# Shaping a minibinder against an ArsR regulator

The target is an ArsR family transcriptional regulator from Chthonomonas.

Target sequence: MNDLLLFAKAISDPIRLRILYALREGELCVCELADALELRQSTLSTHLQIIRQAGLVQTRREGRWVYYALEPATRPLLDELFAAYRASLEADRRLKRDAERIQQRLAMRECGCCVLGFYQLDRGGGEER

Starting binder sequence: VLNPDEDITFEEFIARLNEEDPGDGEQYASLTPIGRDDPERLFRIIYRYFRRRERAAAEAARQ

The two are predicted to dock like this:
């Protein structure tokens, strides 16, 4: 019962949805998440703790970086939600920007690993060229 | 003796969600792309998943 409420609350926040959606195709390290989603580290850390307590992600440490991935035990629920709302998710401008920035960070990896730190991407304000 | 608290209804789930964050349960979801157009559908998907999971756990415990 408490797990049901924890899960419902965990996904009912715009930032937490963005984090979970970002992780749908593979693991990301904390610096990649912060940079791609344009979040301060303190904000990201708070939301990741909520998501982890809800059992939605698992972590692994590799060197100095923590990598986040969707928890396999709960992944089927998230996949059902993403499929049910595919049109809305694909049309969302914030999620599109997140996805573009994620691809840029993945291209900066060396041997499949995050080697650069936080905030490598241009934040340009987004409103102007 | 029956255990009437074993199963939460969907309406009870929604009531408890809103109780912990008054007015925010469905409003939280409506701020996201997955809840904006149909928040009840979102919470019913979540509810059914956990009810299936609880049923599966109960079956395993009987074996």

Every structure here, and every verdict on whether binding strengthens, weakens or holds, comes from computation rather than measurement.

## The outer helices and the central loop

What happens when the binder takes four mutations: phenylalanine 13 to glycine, phenylalanine 43 to leucine, isoleucine 45 to methionine and tyrosine 49 to glutamine? In the first helix, Phe13 rests on target Leu4, Leu5 and Ala8. In the third, Phe43 meets target Ala8, Ile45 meets target Glu80 and Leu81, and Tyr49 touches target Leu77 while hydrogen bonding to the Ala73 backbone.

Predicted affinity falls sharply, and no reliable pose emerges. Losing three aromatic rings may undermine both fold and interface. The starting design remains the template, the best design so far, on which each variant is built.

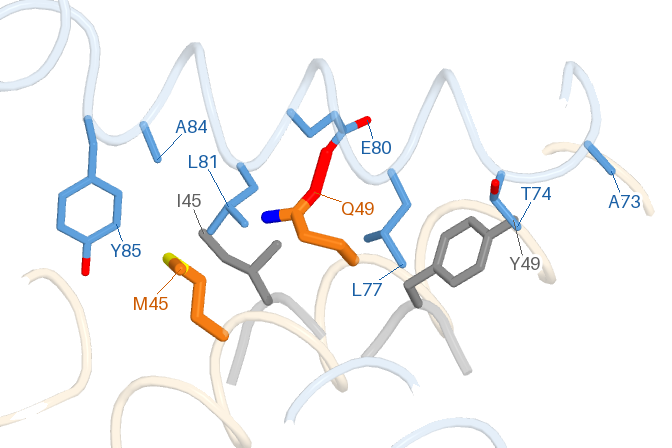
Tyrosine 49 to glutamine and isoleucine 45 to methionine, old side chains gray and new ones orange, with target residues including Leu77, Glu80 and Leu81 in blue. Each close-up shows one of several predicted models, with close polar atoms joined by dashes; some don't hold up in repeat predictions, and the text doesn't count them.

How about phenylalanine 13 to leucine with arginine 41 to phenylalanine? The binder's Arg41, in the third helix, touches target Ala84 and hydrogen bonds to its backbone. Again predicted affinity falls steeply, leaving the pose uncertain. Both variants remove Phe13, which suggests its ring matters, though neither isolates it.

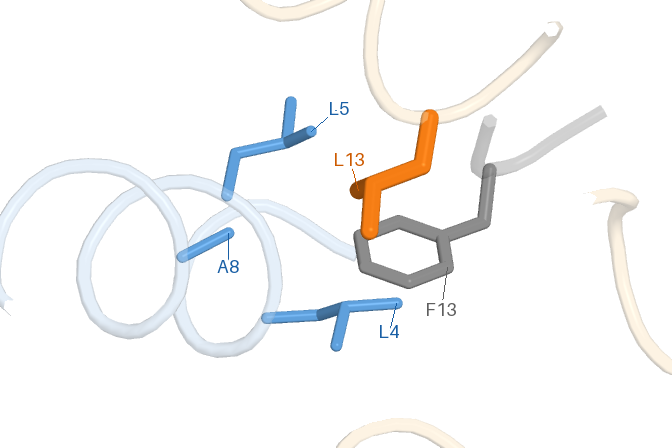
Phenylalanine 13 to leucine beside target Leu4, Leu5 and Ala8.

What do aspartate 24 to leucine and isoleucine 34 to leucine do? The binder's Asp24, in the second helix, has no stable partner. Its Ile34, in the central loop, sits against target Leu17, Tyr85 and Leu89, with a backbone hydrogen bond to Tyr85.

Predicted affinity rises, and both mutations enter the template. Leu34 keeps the same partners, while Leu24 settles against target Lys9, which loses its salt bridge to binder Glu20. Lysine's long carbon chain may suit a nonpolar neighbor, but either mutation could explain the gain.

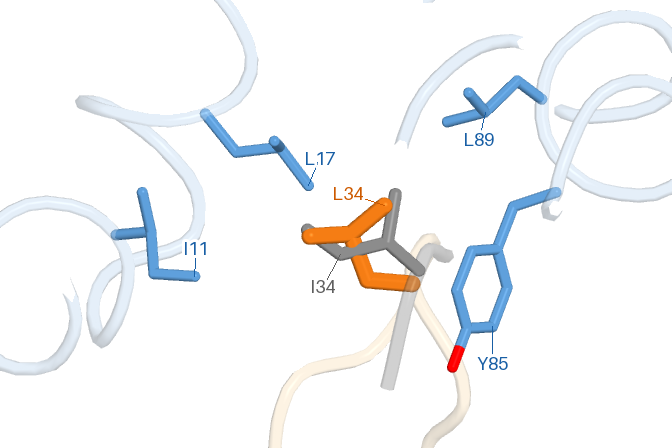
Isoleucine 34 to leucine among target Ile11, Leu17, Tyr85 and Leu89.

What comes of isoleucine 8 to lysine with leucine 24 to phenylalanine? Ile8, in the binder's opening loop, touches target Met1, and Leu24 leans on target Lys9. The result is a large fall in predicted affinity, with no trustworthy pose to show whether charge or bulk is responsible.

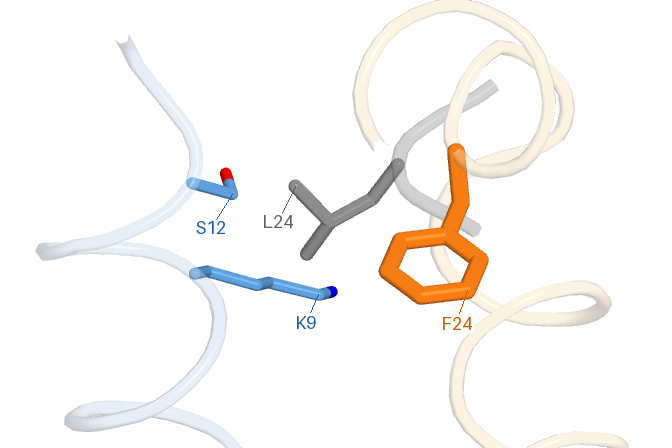
Leucine 24 to phenylalanine near target Lys9 and Ser12.

## The third helix beside target Glu80

How does the template take arginine 41 to isoleucine and isoleucine 45 to lysine? Arg41 bonds to the backbone of target Ala84, and Ile45 covers target Glu80 and Leu81. Predicted affinity falls. Ile41 finds no lasting contact, and Lys45 only grazes target Glu80, so a hydrogen bond and nonpolar packing seem to be lost without a salt bridge in return.

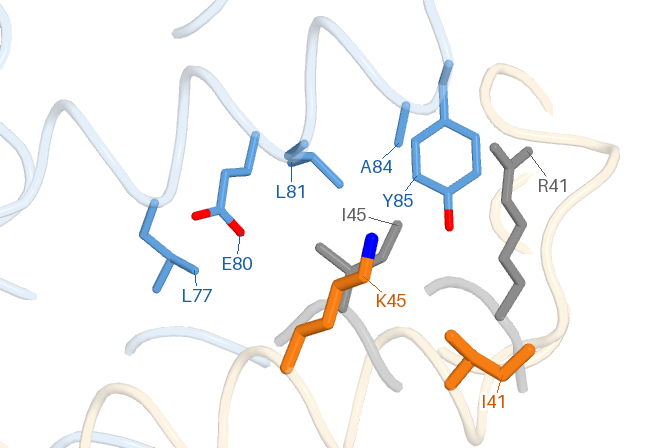
Isoleucine 45 to lysine and arginine 41 to isoleucine facing target Glu80, Leu81 and Ala84.

And isoleucine 45 to leucine alone, over the same two target residues? Predicted affinity holds about level, so the template keeps Ile45. Leucine also reaches target Glu80 and Leu81, suggesting that this spot accepts either branching pattern.

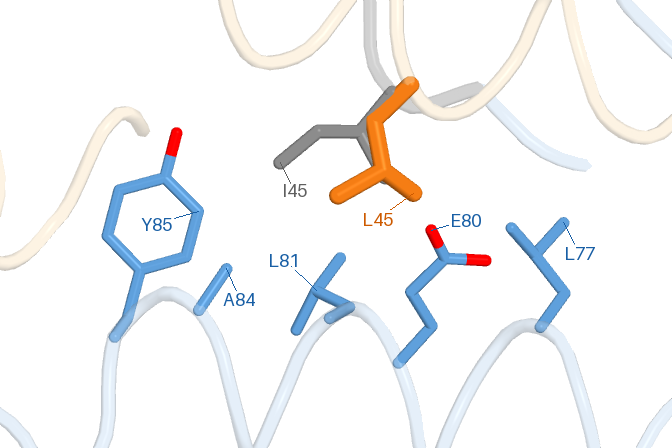
Isoleucine 45 to leucine beside target Glu80, Leu81 and Tyr85.

## The second helix and the central loop

What if leucine 24 to phenylalanine is paired with arginine 48 to histidine? Leu24 contacts target Lys9, while Arg48, in the third helix, just brushes target Glu80. This variant's predicted affinity falls. Phe24 spreads across target Ala8, Lys9 and Ser12, but binder Tyr28 shifts from target Ala8 to Ser12, and His48 has no regular partner. The ring may crowd its neighbors, though the histidine could also contribute.

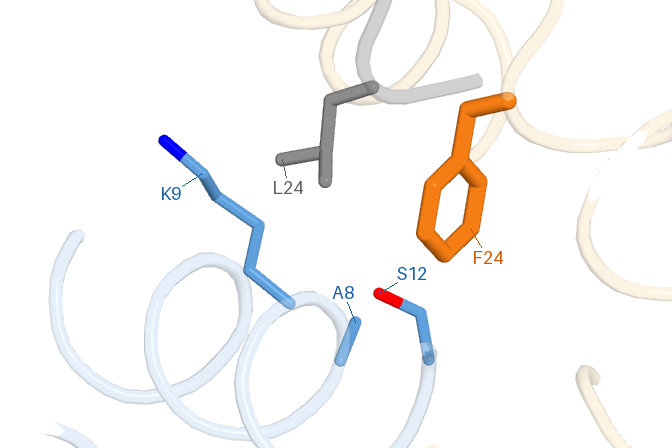
Leucine 24 to phenylalanine with target Ala8, Lys9 and Ser12.

What is the effect of threonine 32 to serine and glycine 35 to alanine? In the template's central loop, Thr32 has no persistent contact and Gly35 skims target Tyr85. Predicted affinity rises, and both are carried forward. Neither new residue holds onto the target, so direct contacts don't explain the gain. Alanine, being less flexible than glycine, may steady the loop.

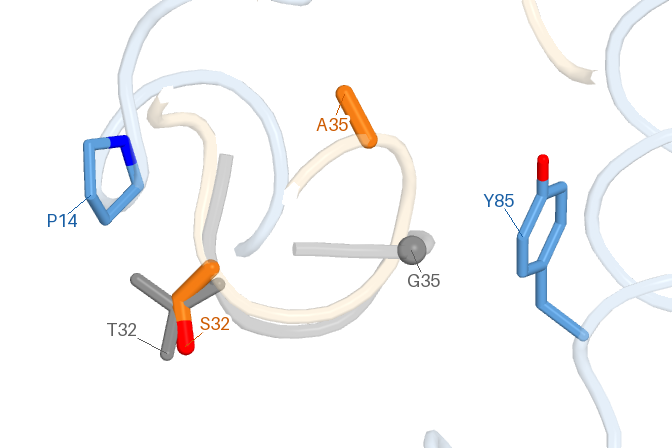
Threonine 32 to serine and glycine 35 to alanine near target Pro14 and Tyr85.

What happens with leucine 24 to aspartate and leucine 34 to isoleucine, which restore the starting residues? Leu24 lies on target Lys9, and Leu34 on target Leu17 and Tyr85, with a backbone hydrogen bond to the latter. Predicted affinity falls a long way. Asp24 forms a salt bridge with target Lys9, while Ile34 keeps its packing, adds target Leu89 and loses the hydrogen bond. Charge pairing apparently cannot replace what the two leucines supply.

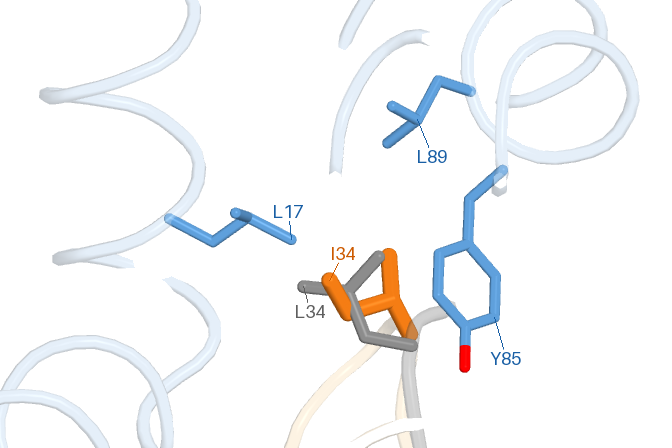
Leucine 34 to isoleucine among target Leu17, Tyr85 and Leu89.

## The nonpolar center around target Ile11

How do leucine 31 to methionine and leucine 42 to methionine fare? Leu31, in the second helix, touches target Ile11 and Ser12, and Leu42, in the third, touches target Ile11 and Leu81. The pair brings a fall in predicted affinity. Met31 moves to target Pro14, and Met42 keeps target Ile11 but exchanges Leu81 for Tyr85, adding a backbone hydrogen bond there. Flexible methionines may fit less snugly.

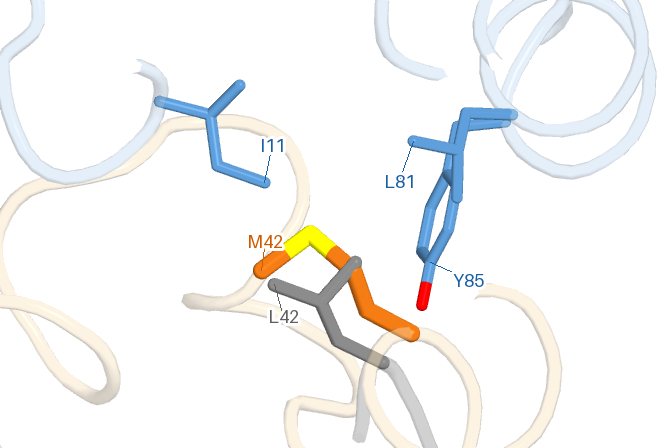
Leucine 42 to methionine with target Ile11, Leu81 and Tyr85.

What about isoleucine 46 to valine? From the third helix, Ile46 reaches target Leu4, Phe7 and Leu77. Predicted affinity falls heavily with the removal of a single carbon. Val46 retains target Leu4 and Phe7 but meets Leu81 instead of Leu77, probably leaving this pocket underfilled.

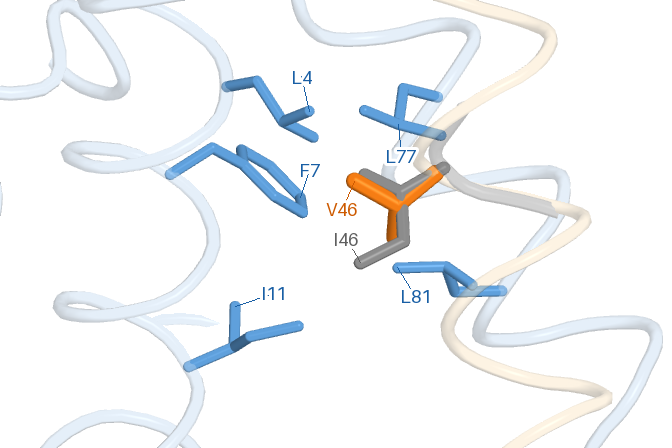
Isoleucine 46 to valine among target Leu4, Phe7, Leu77 and Leu81.

## The flank along target Leu5 and Lys9

Where do leucine 24 to alanine and tyrosine 28 to leucine lead? These second-helix residues rest on target Lys9 and Ala8, respectively. There is a steep fall in predicted affinity. Ala24 loses its hold on the target, and Leu28 turns toward target Ile11. The smaller side chains likely leave this flank poorly covered, though their effects can't be separated.

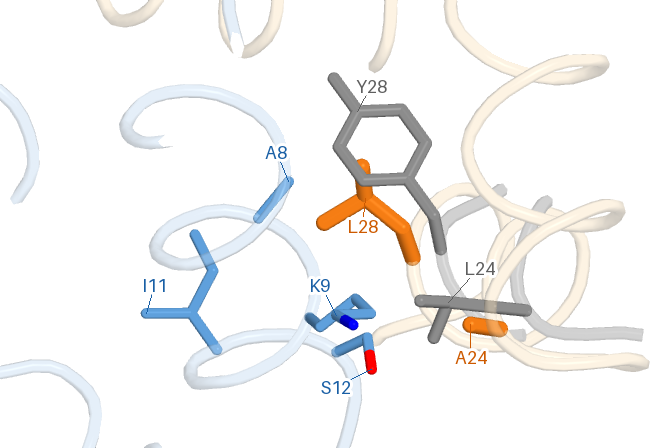
Tyrosine 28 to leucine and leucine 24 to alanine beside target Ala8, Lys9 and Ile11.

What does glutamate 20 to phenylalanine do? In the template, this first-helix glutamate has no consistent target partner. Predicted affinity rises, and Phe20 joins the template. Its ring lies across target Leu5 and Leu6, plausibly burying nonpolar surface that glutamate leaves exposed.

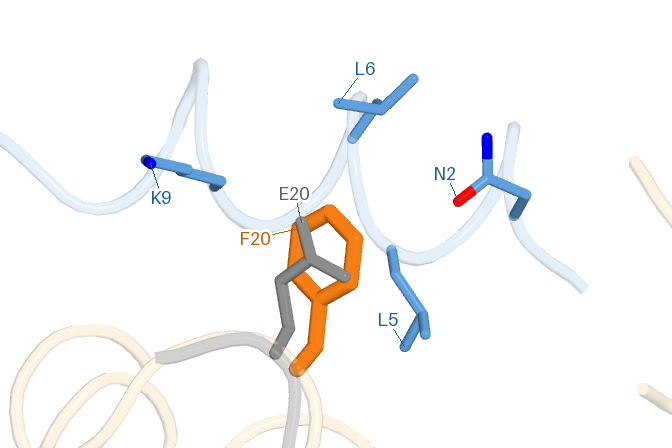
Glutamate 20 to phenylalanine near target Asn2, Leu5, Leu6 and Lys9.

How does leucine 24 to valine work out, where Leu24 meets target Lys9? Here predicted affinity falls, although Val24 still touches that lysine. Valine is shorter and less comfortable in a helix, and either property could account for the loss.

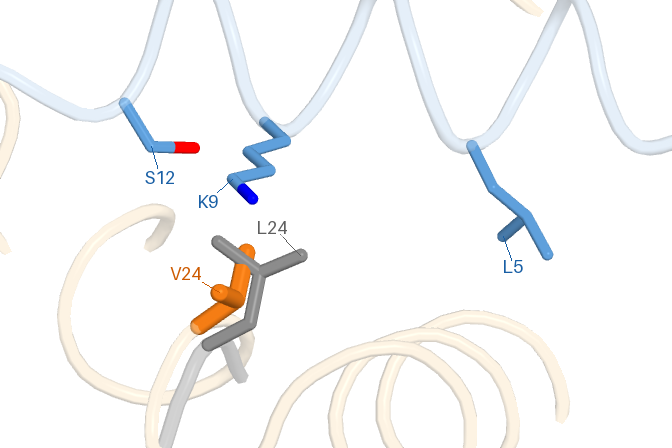
Leucine 24 to valine with target Leu5, Lys9 and Ser12.

## The edges near target Ser12 and Ala73

What follows from asparagine 3 to serine and leucine 31 to aspartate? Asn3, in the binder's opening loop, makes no sustained contact, and Leu31 now only skims target Ser12 and Pro14. Predicted affinity is essentially unchanged, and neither mutation is kept. Ser3 stays unengaged, while Asp31 brushes target Ser12, Pro14 and Arg129. Position 31 seems peripheral enough to tolerate a charge.

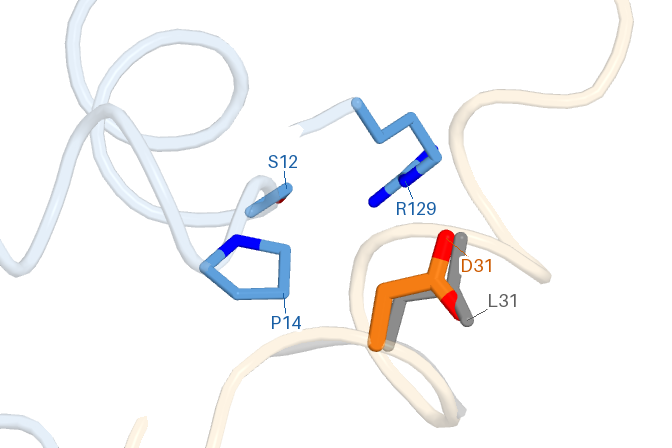
Leucine 31 to aspartate near target Ser12, Pro14 and Arg129.

What about combining glutamate 6 to alanine, glutamine 27 to glutamate, tyrosine 28 to phenylalanine and tyrosine 49 to leucine? The binder's Glu6 has no fixed partner, Gln27 grazes target Ser12, and Tyr28 grazes target Ala8 and Ser12. Tyr49 touches target Leu77 and bonds to the Ala73 backbone.

Predicted affinity rises, and all four are adopted. Phe28 sits on target Ala8, and Leu49 gives up tyrosine's contacts for target Glu80, while contacts at binder positions 6 and 27 stay as they were. Better nonpolar packing is a reasonable guess, but no single mutation can take the credit.

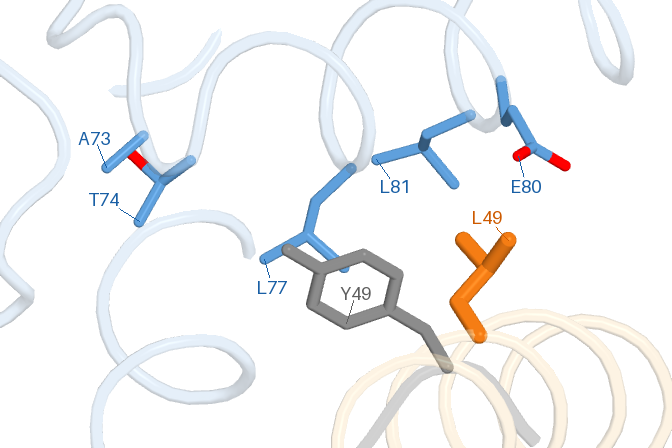
Tyrosine 49 to leucine beside target Ala73, Leu77 and Glu80.

## The whole interface

That variant is the best overall, with a confidently modelled interface and predicted affinity far above the starting design's.

Final binder sequence: VLNPDADITFEEFIARLNEFDPGLGEEFASLSPLARDDPERLFRIIYRLFRRRERAAAEAARQ

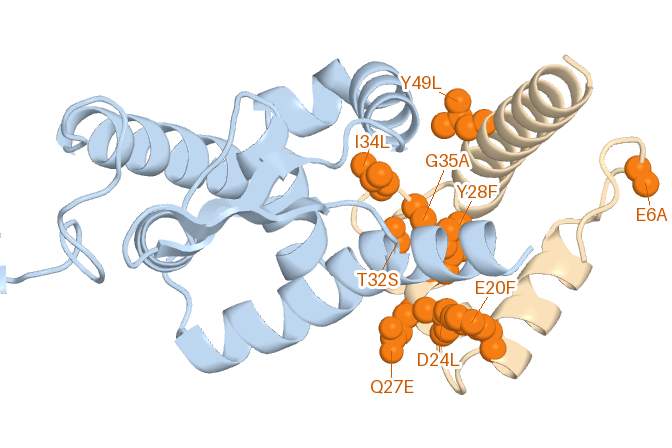
The final complex, target pale blue and binder pale orange, with side chains that differ from the start as orange spheres.

The predictions favor a broad, closely fitted nonpolar face. The clearest evidence comes from single mutations: isoleucine at binder position 46 against target Leu4 and Phe7, phenylalanine at 20 over target Leu5 and Leu6, and leucine at 24 along target Lys9. Position 45 accepts isoleucine or leucine.

Combined mutations give more tentative support to aromatic rings at binder positions 13 and 28, leucines at 34 and 42 around target Tyr85, leucine at 49, and Ser32 with Ala35 in the loop. Though never varied, binder Phe50 spans target Asp3, Leu4, Phe7 and Leu77 in the final model, and binder Asp21 and Arg52 form salt bridges with target Lys9 and Glu80, respectively.

The predictions argue against shortening binder Ile46 or Leu24 and, less directly, against removing the Phe13 ring or placing one at 24. They also discourage swapping a well-packed nonpolar residue for a charged one merely because the target offers an opposite charge nearby.